# A nanobody against a bacterial PIN domain

The target is a bacterial PIN domain-containing protein, and the sequence here may be just one domain of it. Its binding site is mostly helical, with some loop and strand, and mixes hydrophobic side chains with charged and polar ones.

Target sequence: MSCFLDTHITIWLYEKRLDLLSEKAKQYIEKNDLFISPVVKLEIEYLFEIKKIKDNSETICNFLEKTIDLKIEKSSFPEIIKISLNEKWTRDPFDRIIVAHSKLKDYTLISKDKKINKNYFRTLY

Starting nanobody (VHH) sequence: EVQLVESGGGLVQPGGSLRLSCAASDYSSLIVSRGWYRQAPGKGREFVAAIKSDGSTEYADSVKGRFTISRDNSKNTVYLQMNSLRAEDTAVYYCAAKSYLSLTPNYWGQGTQVTVSS

This is the structural model for those sequences.
């Protein structure tokens, strides 16, 4: 099966911050093919630029692709955006797009974000 | 779930050779290391050899120069070629795999007996 990772989960896997992942999330990640929305890569780069993380998006995404076969999911951006217009429970455009992309694919989203968990029933943490 | 099945164990004379095989079912992209451990009677399980996803290898000092780990990715199989076998190599040999999410091997085979005796 396949699942999406949100931005924090992706960074935590890269940093080996496995203590921040629940056992349920670890087990699910173990059994599934791993994807991120392209907007997750953009958010990683933003966090790097504002010095919240040490490595840029290219470094992080290339390492995870090589090590655990993390892939960037390639659905049509206009289709993702059309769905994201309905995600009115947040003003965070990253979260709207990440959840919309997950809904388009009908994939589980791994995320600890409380708003995401309340508003997307396929969220796992 | 990754399942590991060993084969190739048996009885062999000192100085002889054996090749162990470990076939894996249910591919997982999170497996970062595959290898072999062994357990002699009355002793703990000890590391023998490992091969990482990038192809690099590691050996216990006791087997360097005598054992060679290799893999065939098309068959999802890891091999241990054991040469110049000695009585102290007698053990149950376990195939093991380690996930990116674990510090130690978290998948194990059932084991295959290797006996080095005249």
């Amino acid at each position: 099966m396949s699942c999406f990772l949100d931005t924090h989960i992706t960074i935590w896997l890269y940093e080996k911050r496995l203590d921040l992942l629940s056992e349920k999330a670890k087990q699910y990640i173990e059994k599934n093919d791993l994807f991120i929305s392209p907007v997750v890569k953009l958010e990683i780069e933003y966090l790097f630029e504002i010095k919240k993380i040490k490595d840029n998006s290219e470094t992080i995404c290339n390492f995870l692709e090589k090590t655990i076969d993390l892939k960037i999911e390639k659905s049509s951006f206009p289709e993702i955006i059309k769905i994201s217009l309905n995600e009115k429970w947040t003003r965070d455009p990253f979260d709207r797009i990440i959840v919309a992309h997950s809904k388009l694919k009908d994939y589980t989203l791994i995320s600890k974000d409380k708003k995401i968990n309340k508003n997307y029933f396929r969220t796992l943490y | 779930e990754v399942q590991l099945v060993e084969s190739g164990g048996g009885l062999v004379q000192p100085g002889g050779s054996l090749r162990l095989s470990c076939a894996a079912s249910d591919y997982s992209s999170l497996i970062v290391s595959r290898g072999w451990y062994r357990q002699a009677p009355g002793k703990g399980r000890e590391f023998v050899a490992a091969i990482k996803s990038d192809g690099s290898t590691e050996y216990a000092d006791s087997v360097k120069g005598r054992f060679t780990i290799s893999r065939d990715n098309s068959k999802n199989t890891v091999y241990l070629q054991m040469n110049s076998l000695r009585a102290e190599d007698t053990a149950v040999y376990y195939c093991a795999a380690k996930s990116y999410l674990s510090l130690t091997p978290n998948y194990w085979g059932q084991g295959t007996q290797v006996t080095v005796s005249s």

Residues are numbered sequentially along each chain, not by an antibody scheme. However plausible they look, the structures and binding effects described here are computed, not measured.

At the start, binder L30 in the CDR1 loop rests against target I29, E30 and I68. In CDR3, binder Y100 lies among target L13, K16, F63, T67 and I68, binder L101 meets target K26, I29 and E30, and binder S99 and Y107 hydrogen-bond to target E30. Each mutant is made from, and compared with, the best design so far, called the parent.

## CDR1 and CDR3 around target E30 and I68

The first mutant changes S to Y at position 29 in CDR1, where the serine only grazes target T67, I68 and D69. It ranks far lower than the parent. The prediction cannot place it reliably on the target, so there are no new contacts to read. Tyrosine may be too long for this spot.

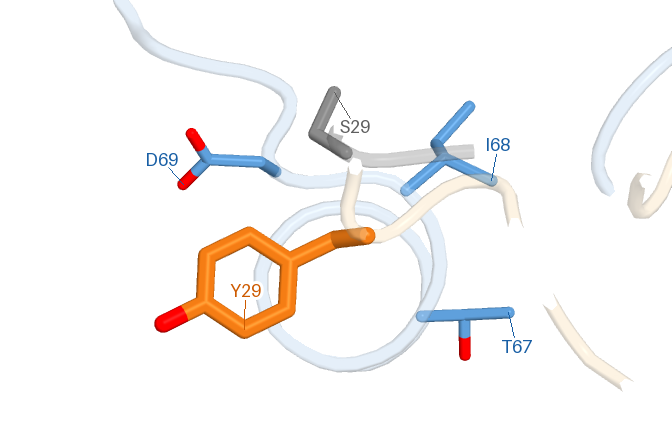
S to Y at position 29 beside target T67, I68 and D69, with the old side chain gray, the new one orange and target residues blue. Here and below, any dashes link polar atoms that lie close in one sampled model; only those that persist from model to model count as bonds in the text.

The next mutant pairs S to H at position 29 with Y to L at position 100. The serine's contact is slight, whereas the tyrosine hydrogen-bonds to the backbone of target L13 and nestles against target K16, F63, T67 and I68. The predicted effect is strongly negative, and no dependable complex emerges. Leucine lacks tyrosine's ring and hydroxyl, which is a plausible cause, though this pair cannot separate the two mutations.

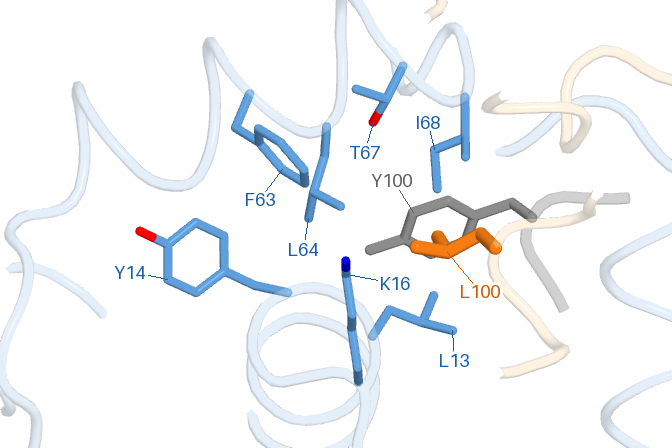
Y to L at position 100, with target L13, K16, F63, T67 and I68.

Another pair changes I to V at position 31 and S to T at position 99. Binder I31 brushes target E30, and binder S99 hydrogen-bonds to it. This mutant underperforms badly in silico, and its placement is uncertain. Threonine's extra methyl might disturb the hydrogen bond, or the shorter valine might support CDR1 less well.

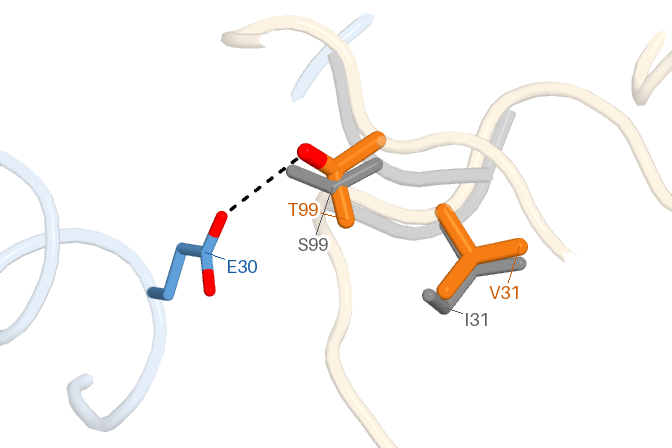
S to T at position 99 and I to V at position 31, with target E30.

Within CDR1, D to E at position 26 now comes with S to H at position 29. The aspartate has no stable target contact, and the serine skims target T67, I68 and D69. The predicted effect is about neutral, so the parent stays. Binder E26 also finds no steady partner, while binder H29 leans on target I68 and D69. Histidine seems tolerated here, which points to leucine as the likelier problem in the earlier pair.

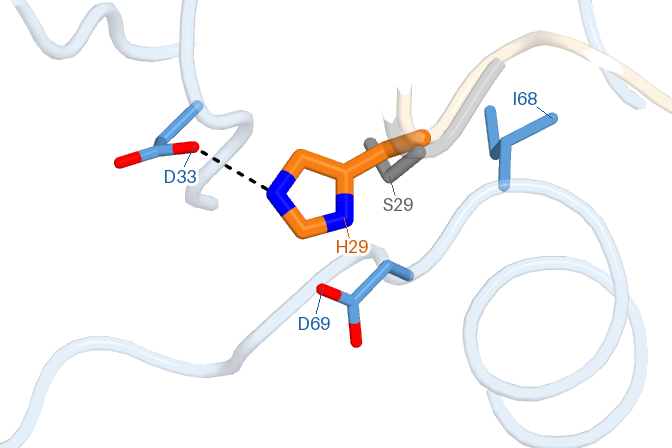
S to H at position 29, with target D33, I68 and D69.

## CDR3 and the margins of the interface

A single mutation, Y to F at position 100, removes the hydroxyl from the side chain that bonds to the backbone of target L13 and lies against K16, F63, T67 and I68. It is expected to hurt greatly. The mutant has no well-defined docking arrangement even though the ring remains, suggesting that the hydroxyl's hydrogen bond helps fix the loop in place.

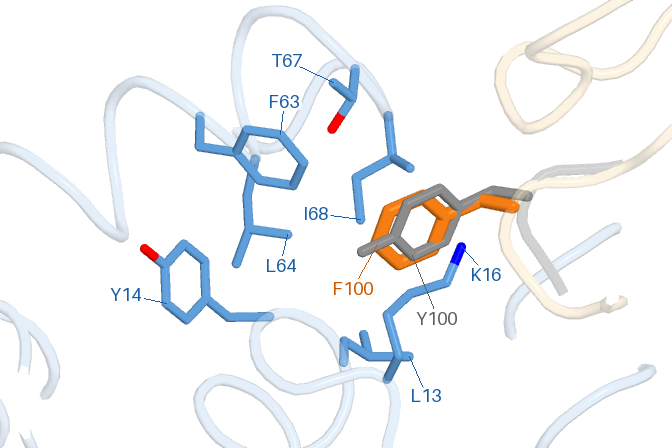
Y to F at position 100, with target L13, Y14, K16, F63 and I68.

Y to M at position 100 replaces the same tyrosine, with its backbone bond and ring contacts, by a flexible hydrophobic chain. This mutant ranks far below the parent and cannot be positioned with any certainty. Methionine can adapt to many nonpolar surfaces, but it probably cannot stand in for a flat ring tipped with a hydrogen-bond donor.

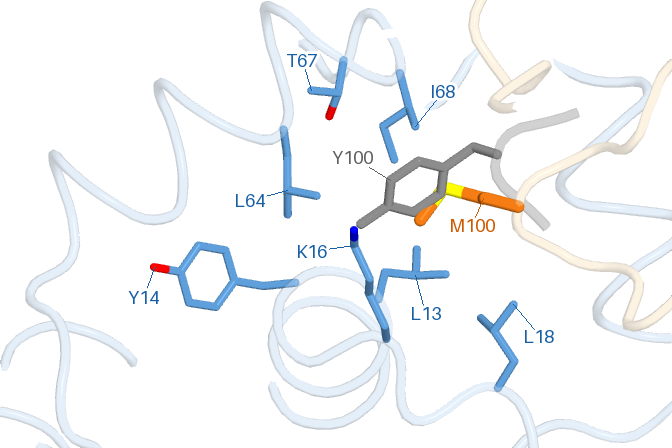
Y to M at position 100, with target L13, K16, L18, T67 and I68.

A broader mutant spans all three loops: S to A at position 33, D to S at position 54, L to D at position 103 and N to D at position 106. Of the old residues, only binder N106 reaches the target, lightly touching E30. The predicted effect is heavily negative, with no trustworthy placement. An aspartate at 106 might repel target E30, but no mutation can be singled out.

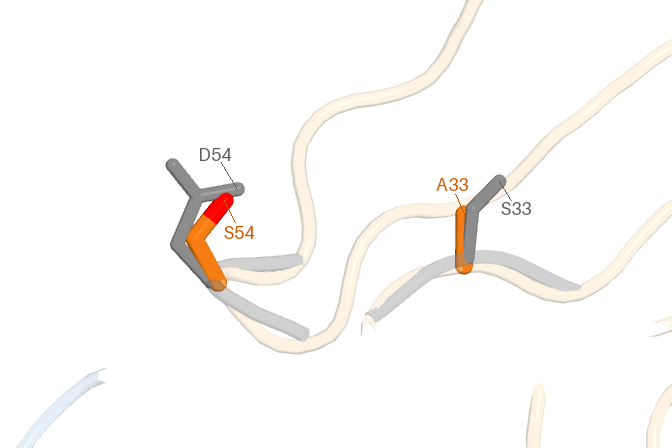
D to S at position 54 and S to A at position 33, laid onto the parent's pose, with no target residue close enough to draw.

Y to D at position 100 puts a short acid where the tyrosine bonds to target L13 and contacts K16, F63, T67 and I68. In silico, the mutant underperforms by a wide margin, and its binding geometry is unresolved. A carboxylate cannot ordinarily donate a hydrogen bond, and burying it near target F63 and I68 is probably costly, even with K16 close by.

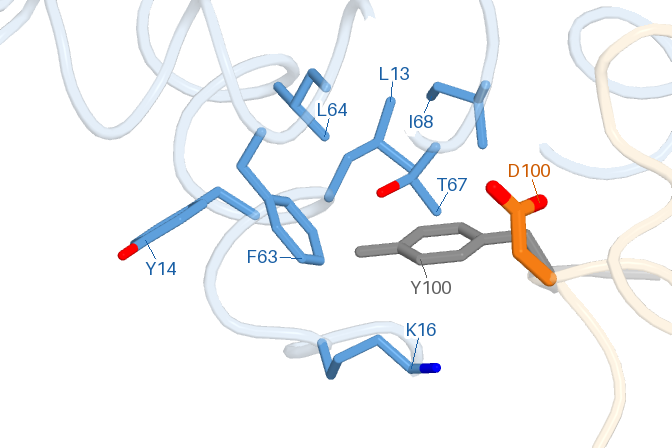
Y to D at position 100, laid onto the parent's pose, with target L13, K16, F63, T67 and I68.

The next mutant combines S to T at position 28, K to R at position 52, D to S at position 54 and L to D at position 103. Binder S28 just reaches target E30, and the others make no lasting contact. It ranks lower than the parent and lacks a reliable fit. The sparse contacts at these positions do not explain the loss.

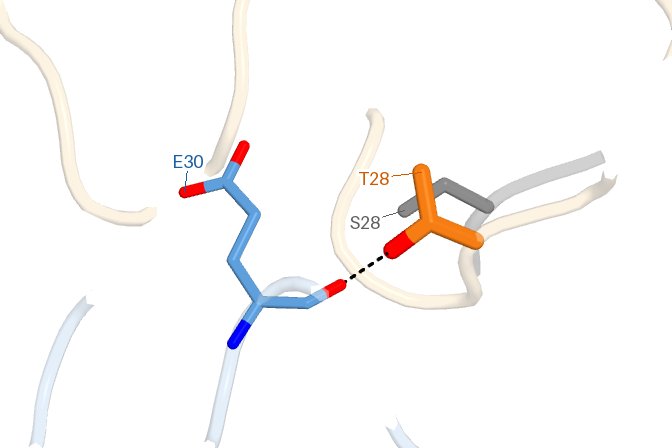
S to T at position 28, with target E30.

Y to E at position 107 replaces a CDR3 tyrosine that hydrogen-bonds to target E30. The mutation is expected to hurt severely, and the prediction settles on no clear complex. A likely reason is that it both removes a donor and brings a negative charge toward the target's glutamate.

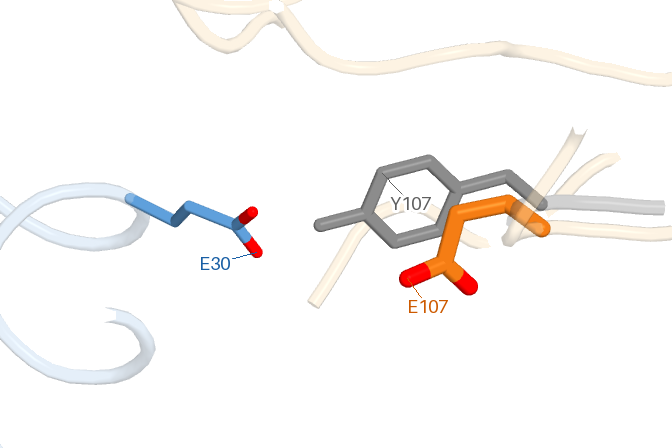
Y to E at position 107, with target E30.

## CDR2 and the start of CDR1

With the starting design still the parent, D to E at position 26 is paired with S to K at position 53 in CDR2. Neither old residue contacts the target consistently. The predicted effect is positive, and this mutant becomes the parent.

Binder E26 still has no steady contact, but binder K53 hydrogen-bonds to the backbone of target T67. Lysine's length probably lets it span a gap that serine cannot. That is an appealing explanation for the gain, although neither mutation is tested alone.

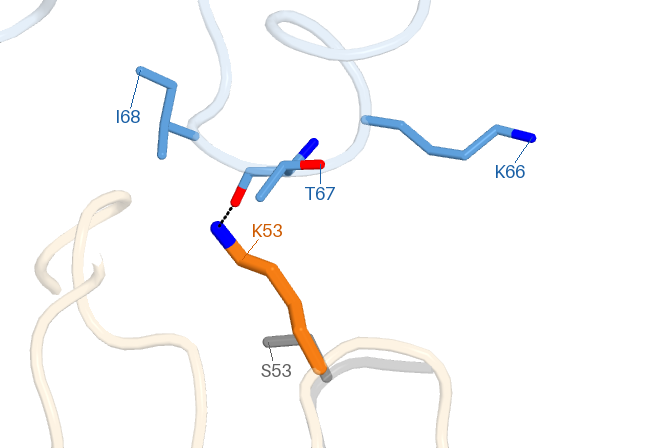
S to K at position 53, with target K66, T67 and I68.

## The loops facing target E30 and T67

S to H at position 99 replaces the CDR3 serine that hydrogen-bonds to target E30. The mutant outperforms the parent in silico and takes its place. Binder H99 keeps the bond and also presses against E30. A flat polar ring may suit this position by offering both a donor and a broad contact surface, whereas threonine adds bulk next to the backbone.

The nanobody also shifts on the target. Binder Y27 gains contacts with target K31 and N32 and a hydrogen bond to D33. Binder S28 and S29 lose bonds that they make in the outgoing parent to the backbones of target E30 and I68, respectively, and S29 leaves target D69. The benefit may therefore extend beyond the local contact.

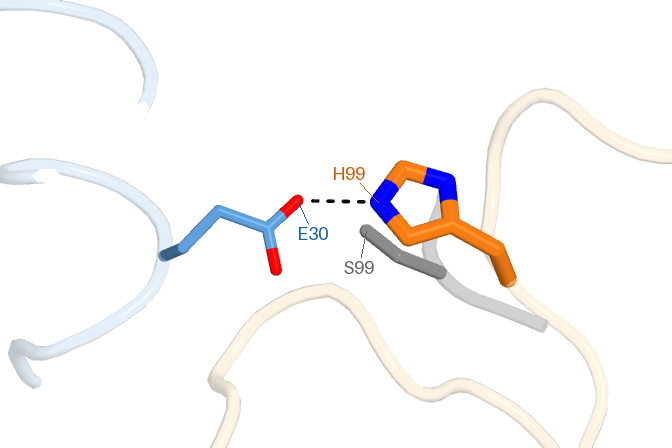
S to H at position 99, with target E30.

Next come S to R at position 28, S to H at position 29, S to A at position 33 and L to D at position 103. In this parent, binder S28 hydrogen-bonds to target E30. Binder S29 bonds to the backbones of target I29, E30 and N32 and touches L34. Binder S33 and L103 have no steady partners. The mutant ranks higher, and all four mutations are carried forward.

Binder R28 lies along target E30. Binder H29 sits against target E30 and L34, bonds to E30 through its own backbone, and hydrogen-bonds to the backbones of target N32 and I68. The backbone of binder L30 gains a bond to target E30, while binder Y27 loses its recent contacts. Binder A33 and D103 stay out of the interface.

A closer fit of CDR1 around target E30 may explain the gain, but the credit belongs to the set. Each mutation except the arginine also appears in a mutant that ranks lower, so a combination's outcome says little about any one member.

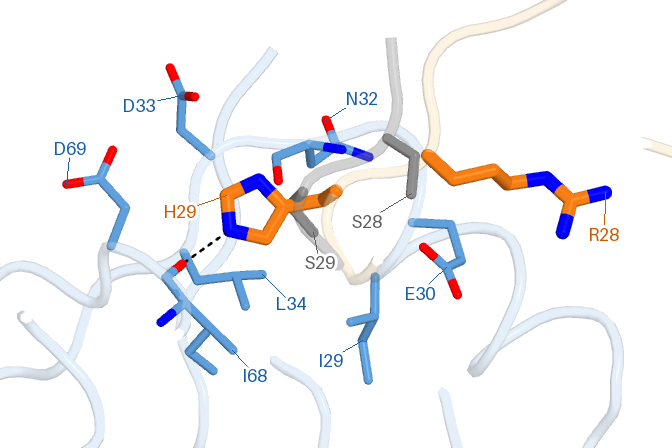
S to H at position 29 and S to R at position 28, with target E30, N32, L34 and I68.

Another mutant changes L to V at position 30, K to R at position 53, Y to M at position 100 and L to Y at position 101. In the parent, binder L30 contacts target I29, E30 and I68, binder K53 rests on target I68 and D69, and binder L101 meets target K16. Binder Y100 bonds to the backbones of target L13 and Y14, bonds through its own backbone to target K16, and keeps its ring contacts.

Together the mutations are expected to hurt greatly, and no credible arrangement is found. Methionine at 100 is the leading suspect, since it ranks far lower by itself in the starting design, though the other mutations may contribute.

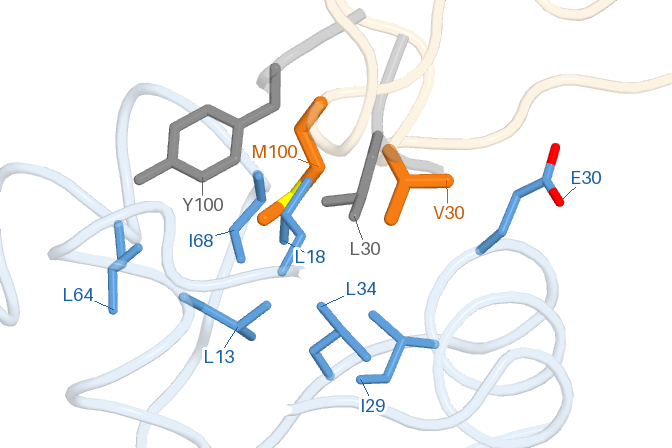
Y to M at position 100 and L to V at position 30, with target L13, I29, E30, L64 and I68.

In CDR1, Y to F at position 27 is combined with V to P at position 32. Binder Y27 now only brushes target E30, and binder V32 sits against target T67. The mutant ranks far lower, with its position on the target left in doubt. Proline restricts the backbone and removes an amide hydrogen, so it may distort the loop, but a role for the lost tyrosine hydroxyl cannot be excluded.

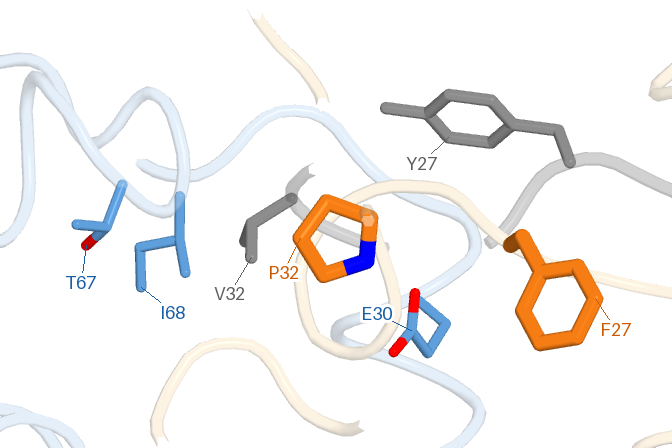
V to P at position 32 and Y to F at position 27, with target E30, T67 and I68.

## The whole interface

The best design is the last parent: EVQLVESGGGLVQPGGSLRLSCAASEYRHLIVARGWYRQAPGKGREFVAAIKKDGSTEYADSVKGRFTISRDNSKNTVYLQMNSLRAEDTAVYYCAAKHYLSDTPNYWGQGTQVTVSS

It differs from the start by E26, R28, H29, A33, K53, H99 and D103. It ranks far higher than the starting design, and its interface is predicted with confidence.

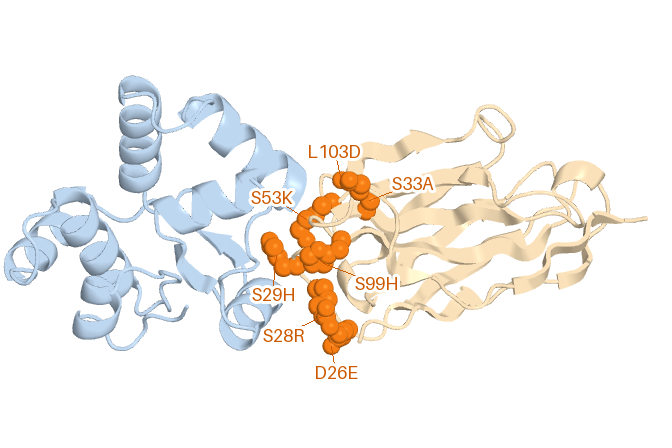
The final complex, with the target pale blue, the binder pale orange and side chains that differ from the start as orange spheres.

The predictions most clearly favor tyrosine at binder position 100, with its ring against target L13, K16, F63, T67 and I68 and its hydroxyl bonded to the target backbone. They also favor surrounding target E30 with hydrogen-bond partners, including histidine at 99 and the CDR1 backbone. Leucine at 30 and valine at 32 supply nonpolar contact with target I29, T67 and I68. Arginine at 28, histidine at 29 and a long lysine at 53 extend the interface, though the evidence for all five of these residues comes from combined mutations.

The predictions disfavor phenylalanine, methionine or aspartate at 100, tyrosine at 29 and glutamate at 107. Less directly, they argue against leucine at 100, threonine at 99 and proline at 32. Overall, they favor a binder that covers the hydrophobic patch, bonds to the exposed backbone around it and offers target E30 donors instead of more negative charge.